Shaping a nanobody against a Comamonadaceae transmembrane protein

The target is a transmembrane protein from the bacterial family Comamonadaceae, and the sequence used here may be just one domain of it. Its binding site lies mainly across beta strands, where hydrophobic side chains sit beside charged ones, bordered by a helix and several loops.

Target sequence: MRRRNSSSAGVAVLAALAACSPVFNWRDVPLGDGLLALLPCKPDRAQRDVDLAGRTVSLEMAGCAAGDATFAVARMDGGSSPAEAQQRMEAWRASARAPWRARGQVQETPGRVPGAAQVPASVDLVADGDTGSSTGVQQASMRWFARADGAGRYTLYQATVLGRPSDAQALETFWEGLRLR

Starting nanobody: DVQLVESGGGLVQAGGSLRVSCAASGRTFSIYEMGWFRQAPGKEREFVAAIFLIIGSPYYADSVKGRFTISRDSAKNTVYLQMNSLKPEDTAVYYCAATGMTGGRLYKPTPGYAYWGQGTQVTVSS

In silico complex, binder last:
């Protein structure tokens, strides 16, 4: 439980009447030069080489767990043309989606991230799990989008929420907090 | 707060195939990688295969590449290891393992930050 220090008894009384503190402590988190994300906790960062459609790519990630969910953003190089970026994005989405396809609870829709490249188009995905295991986390919300810079270079992004956040507003805060620069 | 349960081990002849499964429960939203280690009698536990859960990208130890395939059913929080062209050298207890982002890469996890199953025996007869 996180304790906020207050210098007045009036503030302490109001905090007690408000019941509990939010488990989310939102802060700006850069991911490379092109994305500023809003994460609900101090991020952990990782970089990993992954095999994607037969190529090794460098994946940079930032993320953290809060309120029964994990919030993460990831990026990779998208190449230097719309066609190359489209091919790489399709491979990324296919790889990320494959573990969820078996159920028919995967819904894809056009995505909207302000400033994102039109090619590749932004895509939103919501996946729900079903029976077959214990009742652990079986939901995911994912968003793919791309940035083209002034030199025609592409960066591809995936923003992910694994699990069902304990505060329903957290999804909207996370999605609205994605800012391309 | 994460529990991992393996199943599907058994006895198989060399050249045969076997599939082992690992079901995760509890705070599974905290897991970023899942995969498999194995330990033969008198040997140290060694990495076999892992998959990044957010991007679905697998990776393998050189000794099993081309013969073993790791996959995930995210709706069931379950990973599978399909083992083909089995050799007597593959005989071991196979352990499911998982890490969060702070736990490091699964093949070299940060001590105390990895979750482990109890293991399932795989025996390959010649």
């Amino acid at each position: 439980m996180r304790r906020r220090n207050s210098s007045s008894a009036g503030v302490a009384v109001l905090a007690a009447l408000a019941a509990c503190s939010p488990v989310f402590n939102w802060r700006d988190v850069p991911l490379g030069d092109g994305l500023l994300a809003l994460l609900p906790c101090k991020p952990d960062r990782a970089q990993r080489d992954v095999d994607l459609a037969g190529r090794t790519v460098s994946l940079e990630m930032a993320g953290c767990a809060a309120g029964d969910a994990t919030f993460a953003v990831a990026r990779m190089d998208g190449g230097s043309s719309p066609a190359e970026a489209q091919q790489r994005m399709e491979a990324w989405r296919a790889s990320a989606r494959a573990p969820w396809r078996a159920r028919g609870q995967v819904q894809e829709t056009p995505g909207r991230v302000p400033g994102a490249a039109q090619v590749p188009a932004s895509v939103d995905l919501v996946a729900d799990g079903d029976t077959g295991s214990s009742t652990g986390v079986q939901q995911a919300s994912m968003r793919w989008f791309a940035r083209a810079d002034g030199a025609g270079r592409y960066t591809l992004y995936q923003a992910t929420v694994l699990g069902r956040p304990s505060d329903a507003q957290a999804l909207e805060t996370f999605w609205e907090g994605l800012r391309l620069r | 707060d994460v529990q991992l349960v393996e199943s599907g081990g058994g006895l198989v002849q060399a050249g045969g195939s076997l599939r082992v499964s690992c079901a995760a429960s509890g705070r599974t939203f905290s897991i970023y990688e899942m995969g498999w280690f194995r330990q033969a009698p008198g040997k140290e536990r060694e990495f076999v295969a892992a998959i990044f859960l957010i991007i679905g990208s697998p990776y393998y130890a050189d000794s099993v590449k081309g013969r073993f395939t790791i996959s995930r059913d995210s709706a069931k929080n379950t990973v599978y290891l399909q083992m083909n062209s089995l050799k007597p050298e593959d005989t071991a207890v196979y352990y499911c393992a998982a890490t969060g982002m702070t736990g490091g890469r699964l093949y070299k996890p940060t001590p105390g930050y990895a979750y482990w199953g109890q293991g399932t025996q795989v025996t390959v007869s010649s």

Residues are numbered sequentially along each chain, not by an antibody scheme, and belong to the nanobody unless marked as the target's. Nothing here is measured in a lab: the structures and outcomes are all computed predictions.

Initially, among the three binding loops, CDR1 lies against target Thr70 and forms a salt bridge from Glu33 to target Arg48. CDR2 reaches across the strands to the helix, and CDR3 rests near target Asp44. Each round edits the baseline, the best design so far, and is compared with it.

Round 1 makes Phe52→Arg in CDR2 and Met101→Ala in CDR3, for a large predicted loss. Phe52 had packed against target Arg48 and Val50, and Met101 against target Asp44, Met61 and Gly63. The variant has no reliable pose, but arginine could plausibly repel target Arg48, and alanine would leave space unfilled. Both edits are dropped.

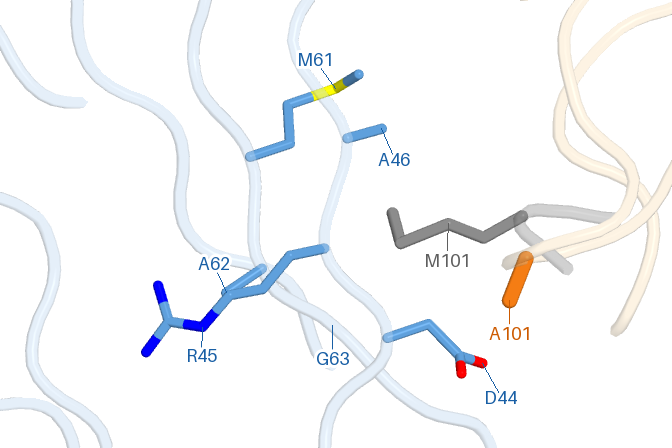
Met101→Ala overlaid on the baseline pose near target Asp44, Met61 and Gly63, with the old side chain gray, the new one orange and target residues blue. Each close-up shows one of several predicted models, with close polar atoms joined by dashes; the discussion ignores those that don't recur across predictions.

Round 2 makes Thr99→Arg and Lys108→Asp, both in CDR3, and ranks better. Neither old residue had a steady contact. Asp108 still has none, and Arg99 sits near the like charge of target Arg48, so their own contacts do not explain the gain. Elsewhere, Ile54 picks up target Met61 and the Thr102 backbone hydrogen-bonds to target Asp44, perhaps because the loops settle differently. Both edits enter the baseline.

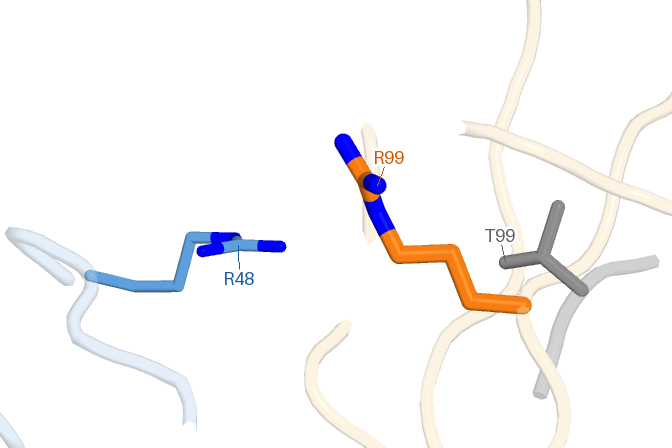
Thr99→Arg beside target Arg48.

Round 3 combines Phe29→Ser in CDR1, Ser57→Gly in CDR2 and Met101→Phe in CDR3, giving a better predicted binder. The pose shifts. Ser29 gives up packing on target Asp68 and Ala69 but keeps the backbone hydrogen bond to target Thr70. Gly57 trades packing on target Val50 for a backbone bond to target Ser95. Phe101 leaves target Met61 and covers target Asp44, Gly63, Cys64, Ala65 and Thr70, a stretch whose small residues may suit a flat ring. All three edits carry forward, with the credit shared.

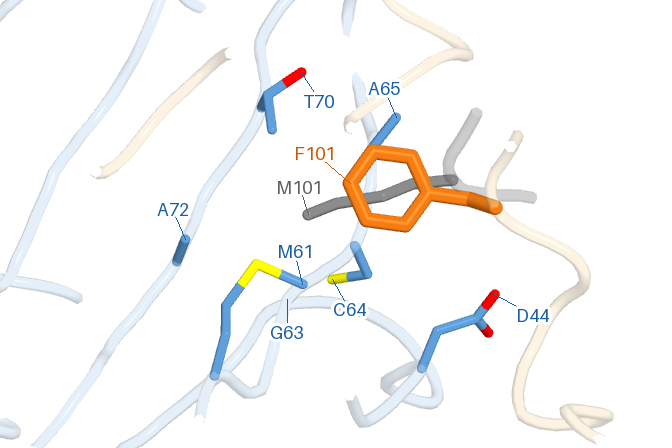
Met101→Phe among target Asp44, Met61, Gly63, Cys64, Ala65 and Thr70.

In round 4, the CDR3 edits Thr102→Tyr and Leu106→Met are computed to be unfavorable. Thr102 had hydrogen-bonded to target Asp44 through both backbone and side chain, whereas tyrosine only grazes it. Met106 adds packing on target Asp44 and Arg45 where leucine had no steady contact, apparently too little to compensate. The baseline stands.

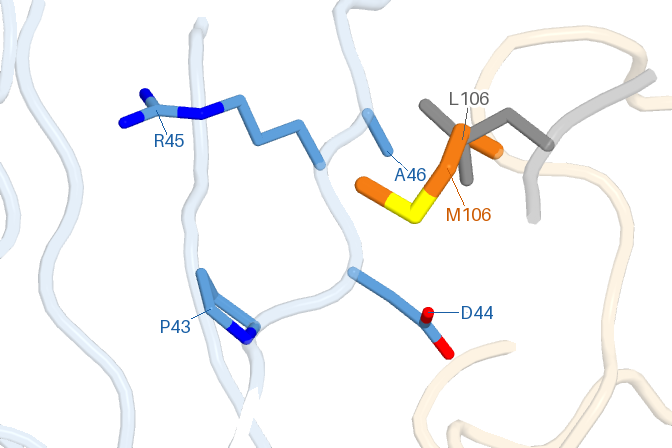
Leu106→Met beside target Asp44 and Arg45.

Round 5 tries Ile54→Lys in CDR2 with Arg99→Glu and Thr102→Tyr in CDR3, and ranks far worse. No convincing pose emerges. Lysine may fit poorly where Ile54 packed on target Thr70 and Thr160, and tyrosine may again disturb the bonds to target Asp44. Glu99 looks like a natural partner for target Arg48, yet does not rescue the combination. None is kept.

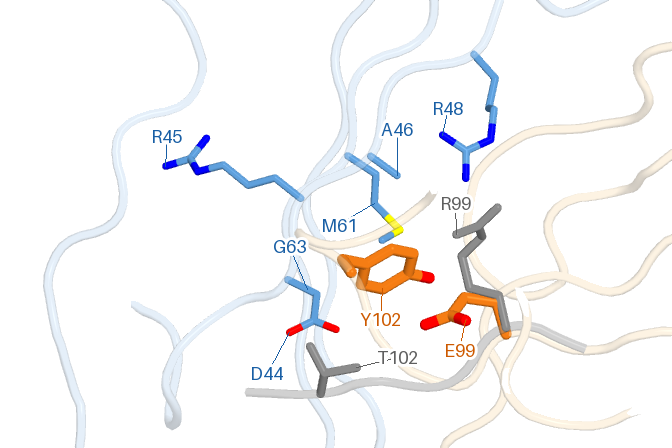
Thr102→Tyr and Arg99→Glu overlaid on the baseline pose near target Asp44 and Arg48.

Round 6 brings Gly56→Asp in CDR2 and Arg99→Leu, Phe101→Leu and Gly103→Lys in CDR3, a set predicted to be very harmful. In a shifted pose, Asp56 presses on target Ser95 and Pro99, at the helix glycine only brushed, and Leu99 scarcely reaches target Arg48. Leu101 gains target Met61 but loses target Cys64, Ala65 and Thr70, while Lys103 loses the backbone bond to target Asp44. Replacing the glycines may distort both loops, and the set is discarded.

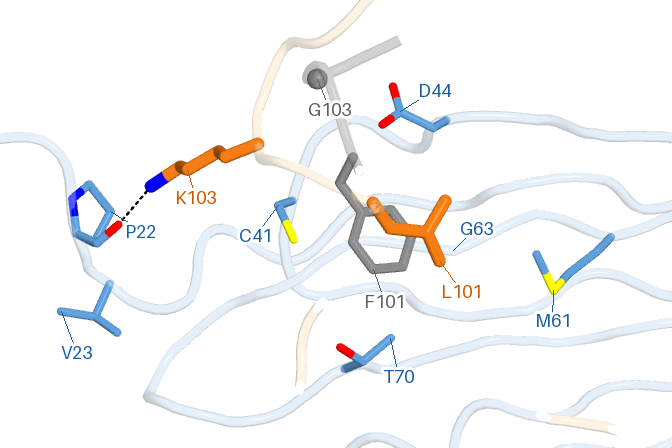
Phe101→Leu and Gly103→Lys with target Val23, Cys41, Asp44, Met61, Gly63 and Thr70.

Round 7 makes Gly100→Ile and Thr102→Val in CDR3, with essentially no predicted change. Position 100 grazes target Asp44 either way. Valine resembles threonine in shape and keeps the backbone bond to that aspartate, though it lacks the hydroxyl for the side-chain bond. This suggests that backbone placement matters more than the hydroxyl. The baseline is retained.

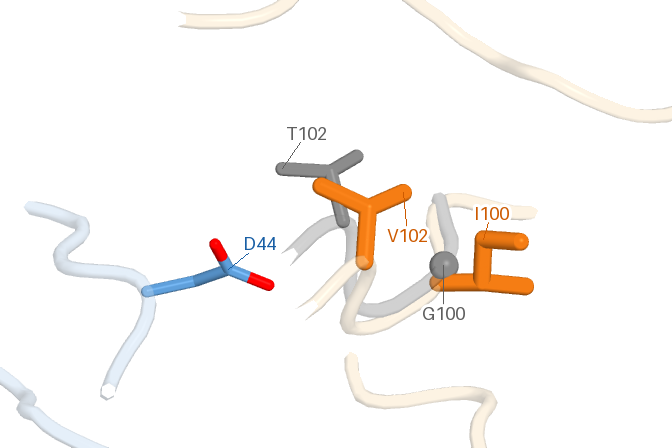
Thr102→Val and Gly100→Ile beside target Asp44.

Round 8 introduces Ile55→Gln, Gly56→Trp and Pro58→Tyr in CDR2 and Gly103→Trp in CDR3, producing a much poorer predicted binder. Gln55 keeps isoleucine's contacts with target Leu59, Met61, Ala74 and Trp92 but loses target Gln158, while Tyr58 preserves the backbone bond to target Asp51. Trp56 lands on target Ser95 and Pro99, and Trp103 abandons target Asp44 for target Ala65 and the adjoining loop. The added bulk probably drives the accompanying pose shift. Nothing carries forward.

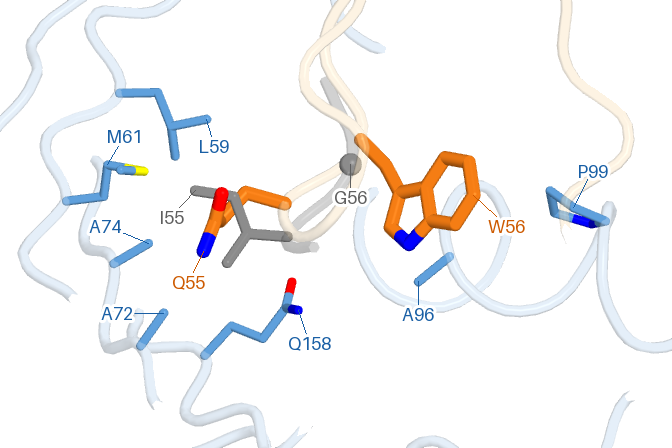
Ile55→Gln and Gly56→Trp among target Leu59, Met61, Ala74, Ala96, Pro99 and Gln158.

Round 9 pairs Ile54→Leu and Tyr59→Asn in CDR2, and the predicted loss is large. Leu54 exchanges target Thr70 and Thr160 for target Leu162 and a backbone bond to target Gln158. Tyr59 had hydrogen-bonded to target Arg48 and packed against it and target Val50, whereas asparagine bonds only to the backbone of target Asp49. As the pose moves, Phe52 loses target Ala46, Leu59 and Met61, so the tyrosine may help seat its aromatic neighbor. The baseline is unchanged.

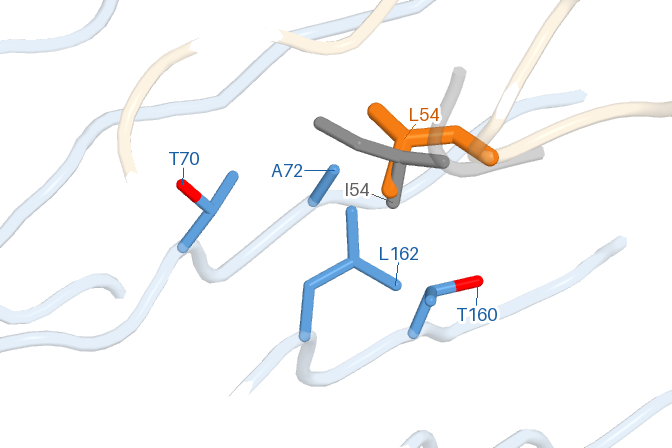
Ile54→Leu among target Thr70, Ala72, Thr160 and Leu162.

Round 10 makes Ser29→Phe in CDR1, Ile55→Val and Pro58→Thr in CDR2, and Thr102→Ser in CDR3, and ranks worse. Phe29 recovers target Asp68 and Ala69 in a shifted pose. Thr58 and Ser102 keep their backbone bonds, though the side-chain bond to target Asp44 goes. Val55 touches target Leu59 and Trp92 but no longer target Met61, Ala74 or Gln158, suggesting that it underfills this largely hydrophobic pocket. These edits are set aside.

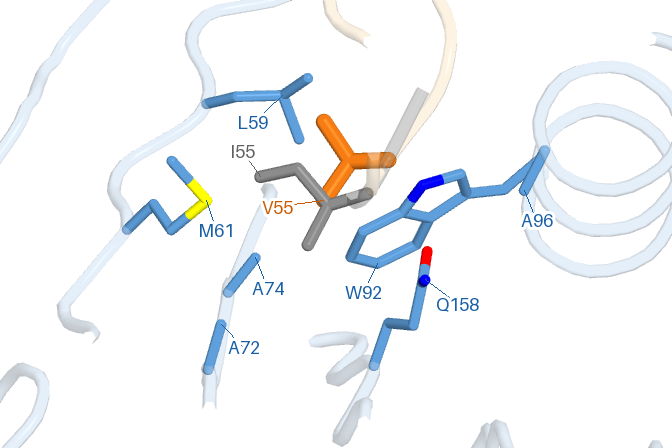
Ile55→Val among target Leu59, Met61, Ala74, Trp92 and Gln158.

In round 11, Phe52→Tyr and Gly56→Val in CDR2, with Arg99→Thr in CDR3, are computed to be strongly unfavorable. Tyr52 retains target Arg48 and Val50 but loses target Ala46, Leu59 and Met61, perhaps because its hydroxyl suits that nonpolar surface poorly. Val56 packs on target Leu59 and Trp92, Thr99 has no lasting contact, and the moved pose takes Ile55 off target Gln158. The baseline stays.

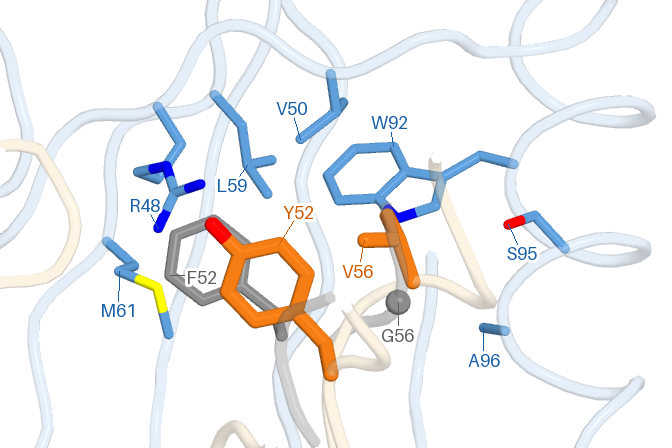
Phe52→Tyr and Gly56→Val with target Arg48, Val50, Leu59, Met61 and Trp92.

Round 12 combines Pro58→His and Tyr59→Gly in CDR2 with Phe101→Leu in CDR3, for a steep predicted loss. His58 keeps the backbone bond to target Asp51, but Gly59 gives up target Arg48 and Val50, and Leu101 drops target Asp44 and Ala65. The pose shifts and Phe52 again loses packing. Removing two rings probably leaves too much surface uncovered, and no edit is adopted.

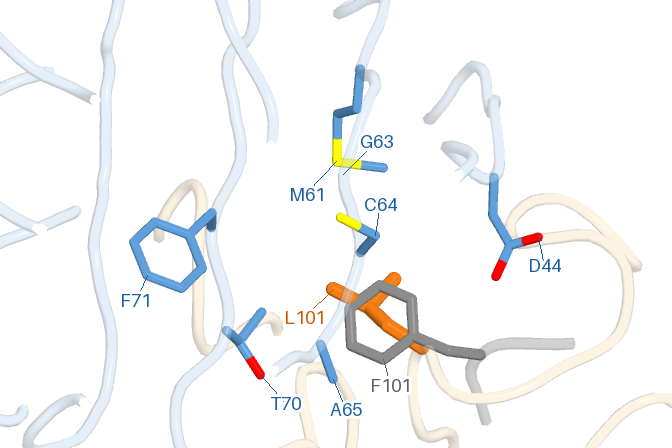
Phe101→Leu beside target Asp44, Gly63, Cys64, Ala65 and Thr70.

Round 13 tries Ser29→Asn and Tyr32→Ile in CDR1 with Gly56→Lys in CDR2, and ranks much worse. Asn29 keeps the backbone bond to target Thr70 and adds target Ala65, but Ile32 only skims target Met61, where tyrosine had packed. Lys56 reaches target Val50, Asp51 and Leu52, while the shifted pose pulls Phe52 off target Ala46 and Leu59. Once more, new contacts at position 56 seem to cost better ones nearby. All three are dropped.

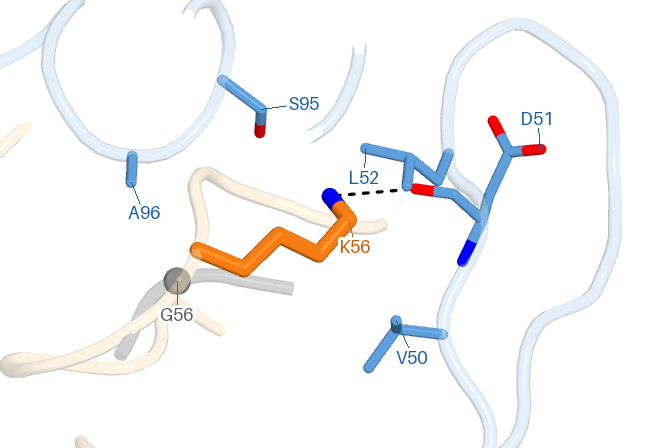
Gly56→Lys beside target Val50, Asp51 and Leu52.

Round 14 makes Tyr32→His and Glu33→Gly in CDR1 and Ile54→Phe and Tyr59→Lys in CDR2, yielding a far poorer predicted binder. Without a dependable pose, any explanation is tentative. The edits remove both the Glu33 salt bridge and the Tyr59 hydrogen bond to target Arg48, and may disturb packing on target Met61, Thr70 and Thr160. The baseline holds.

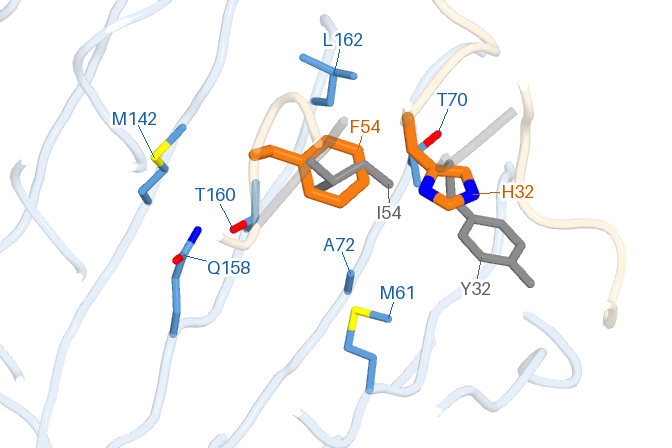
Ile54→Phe and Tyr32→His near target Met61, Thr70, Thr160 and Leu162.

In round 15, Tyr32→Trp in CDR1, Ile55→Tyr in CDR2, and Arg99→Tyr and Leu106→Ile in CDR3 are predicted to be very harmful. Trp32 keeps target Met61 and adds target Ala72, while Tyr99 and Ile106 make little or no contact. Tyr55 retains packing only on target Leu59 and Trp92 and loses its backbone bonds as the pose moves, so its ring may be too big for the pocket. None is retained.

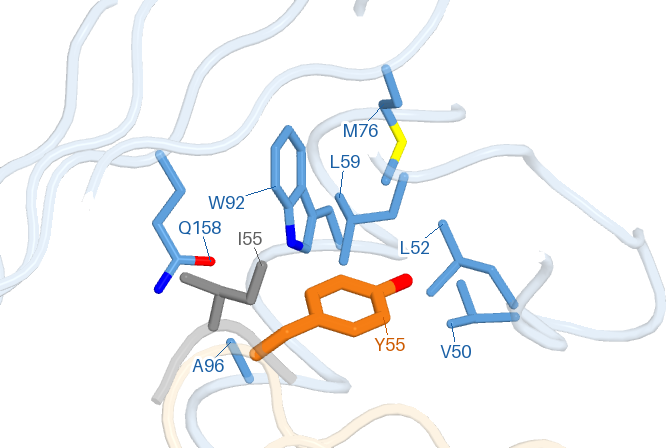
Ile55→Tyr among target Leu59, Trp92, Ala96 and Gln158.

Round 16 makes Ile54→Asn in CDR2 with Pro109→Ser, Thr110→Asp and Pro111→Lys in CDR3, for a predicted gain. Where isoleucine packed on target Thr70 and Thr160, asparagine hydrogen-bonds to target Thr70 and packs on target Leu162. A small amide may suit this partly polar spot, although Ser29 loses its bond to the same threonine and Phe52 leaves target Val50. The CDR3 positions have no steady contact before or after, but could act through loop shape. All four edits join the baseline.

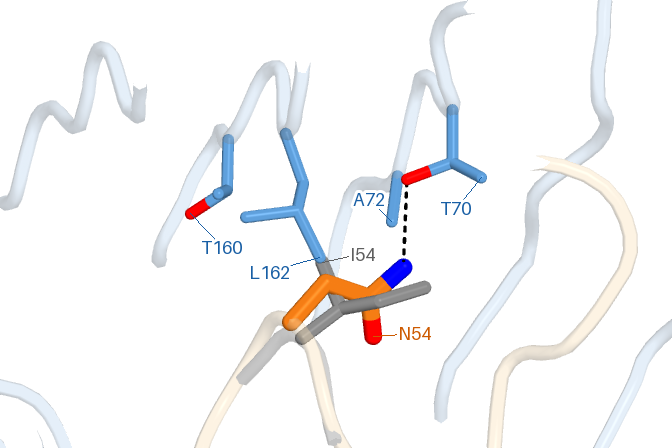
Ile54→Asn among target Thr70, Ala72, Thr160 and Leu162.

Round 17 pairs Asn54→Gly in CDR2 with Tyr107→Gly in CDR3, and ranks worse. Gly54 gains a backbone bond to target Gln158 but loses target Thr70 and Leu162, which Tyr32 now touches instead of target Met61. Gly107 gives up packing on target Arg45. Both removed side chains may have been useful, and the baseline keeps them.

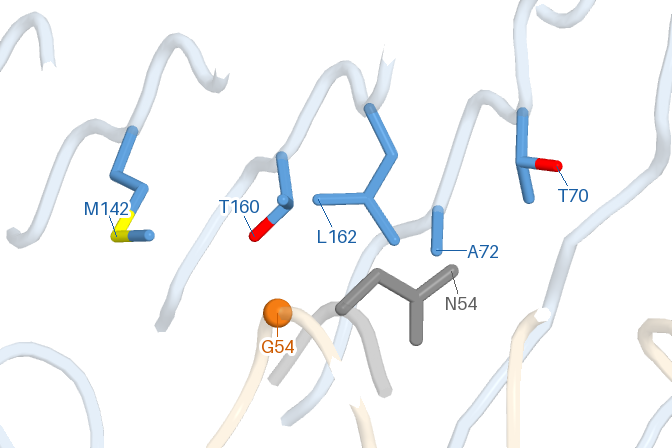
Asn54→Gly near target Thr70, Ala72, Thr160 and Leu162.

Round 18 makes Phe101→Leu and Tyr107→Trp in CDR3, which are computed to be highly unfavorable. In a shifted pose, Leu101 keeps only target Thr70 from phenylalanine's broad footprint, and Trp107 leaves target Arg45, merely brushing target Ala46 and Arg48. Thr102 also loses its side-chain bond to target Asp44, suggesting that CDR3 has slipped. Neither edit is kept.

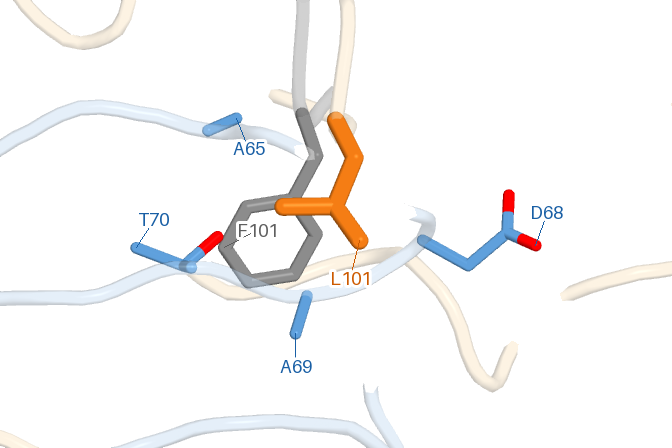
Phe101→Leu near target Ala65, Asp68, Ala69 and Thr70, with the baseline overlaid on the new pose.

The best design overall comes from round 16. It carries Phe29→Ser, Ile54→Asn, Ser57→Gly, Thr99→Arg, Met101→Phe, Lys108→Asp, Pro109→Ser, Thr110→Asp and Pro111→Lys, and ranks far better than the start, with a confidently predicted interface.

Final nanobody: DVQLVESGGGLVQAGGSLRVSCAASGRTSSIYEMGWFRQAPGKEREFVAAIFLNIGGPYYADSVKGRFTISRDSAKNTVYLQMNSLKPEDTAVYYCAARGFTGGRLYDSDKGYAYWGQGTQVTVSS

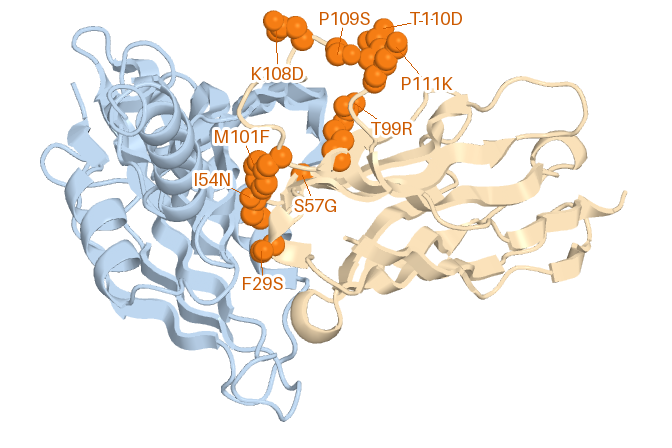
The final complex, with the target pale blue, the nanobody pale orange and side chains that differ from the start as orange spheres.

Because every round changes several residues, advice on single positions is inference. The predictions favor a hydrophobic center, with Phe52 and Tyr32 on target Met61 and Ile55 filling the pocket by target Leu59 and Ala74. They favor Glu33 and Tyr59 as partners for target Arg48, and a compact side chain such as Asn54 by target Thr70. In CDR3, they favor a flat Phe101 over target Gly63 to Ala65, Tyr107 against target Arg45, and threonine or valine at 102, followed by Gly103 and Gly104, presenting backbone to target Asp44. Framework Arg72 and Ser74 stay against target Pro99, though neither is tested.

The predictions argue against side chains at Gly56 or Gly103, tyrosine at 102, leucine at 101, and replacing Phe52, Ile55 or Tyr59, all of which appear only in losing rounds. They favor keeping these anchors seated over adding contacts that displace them.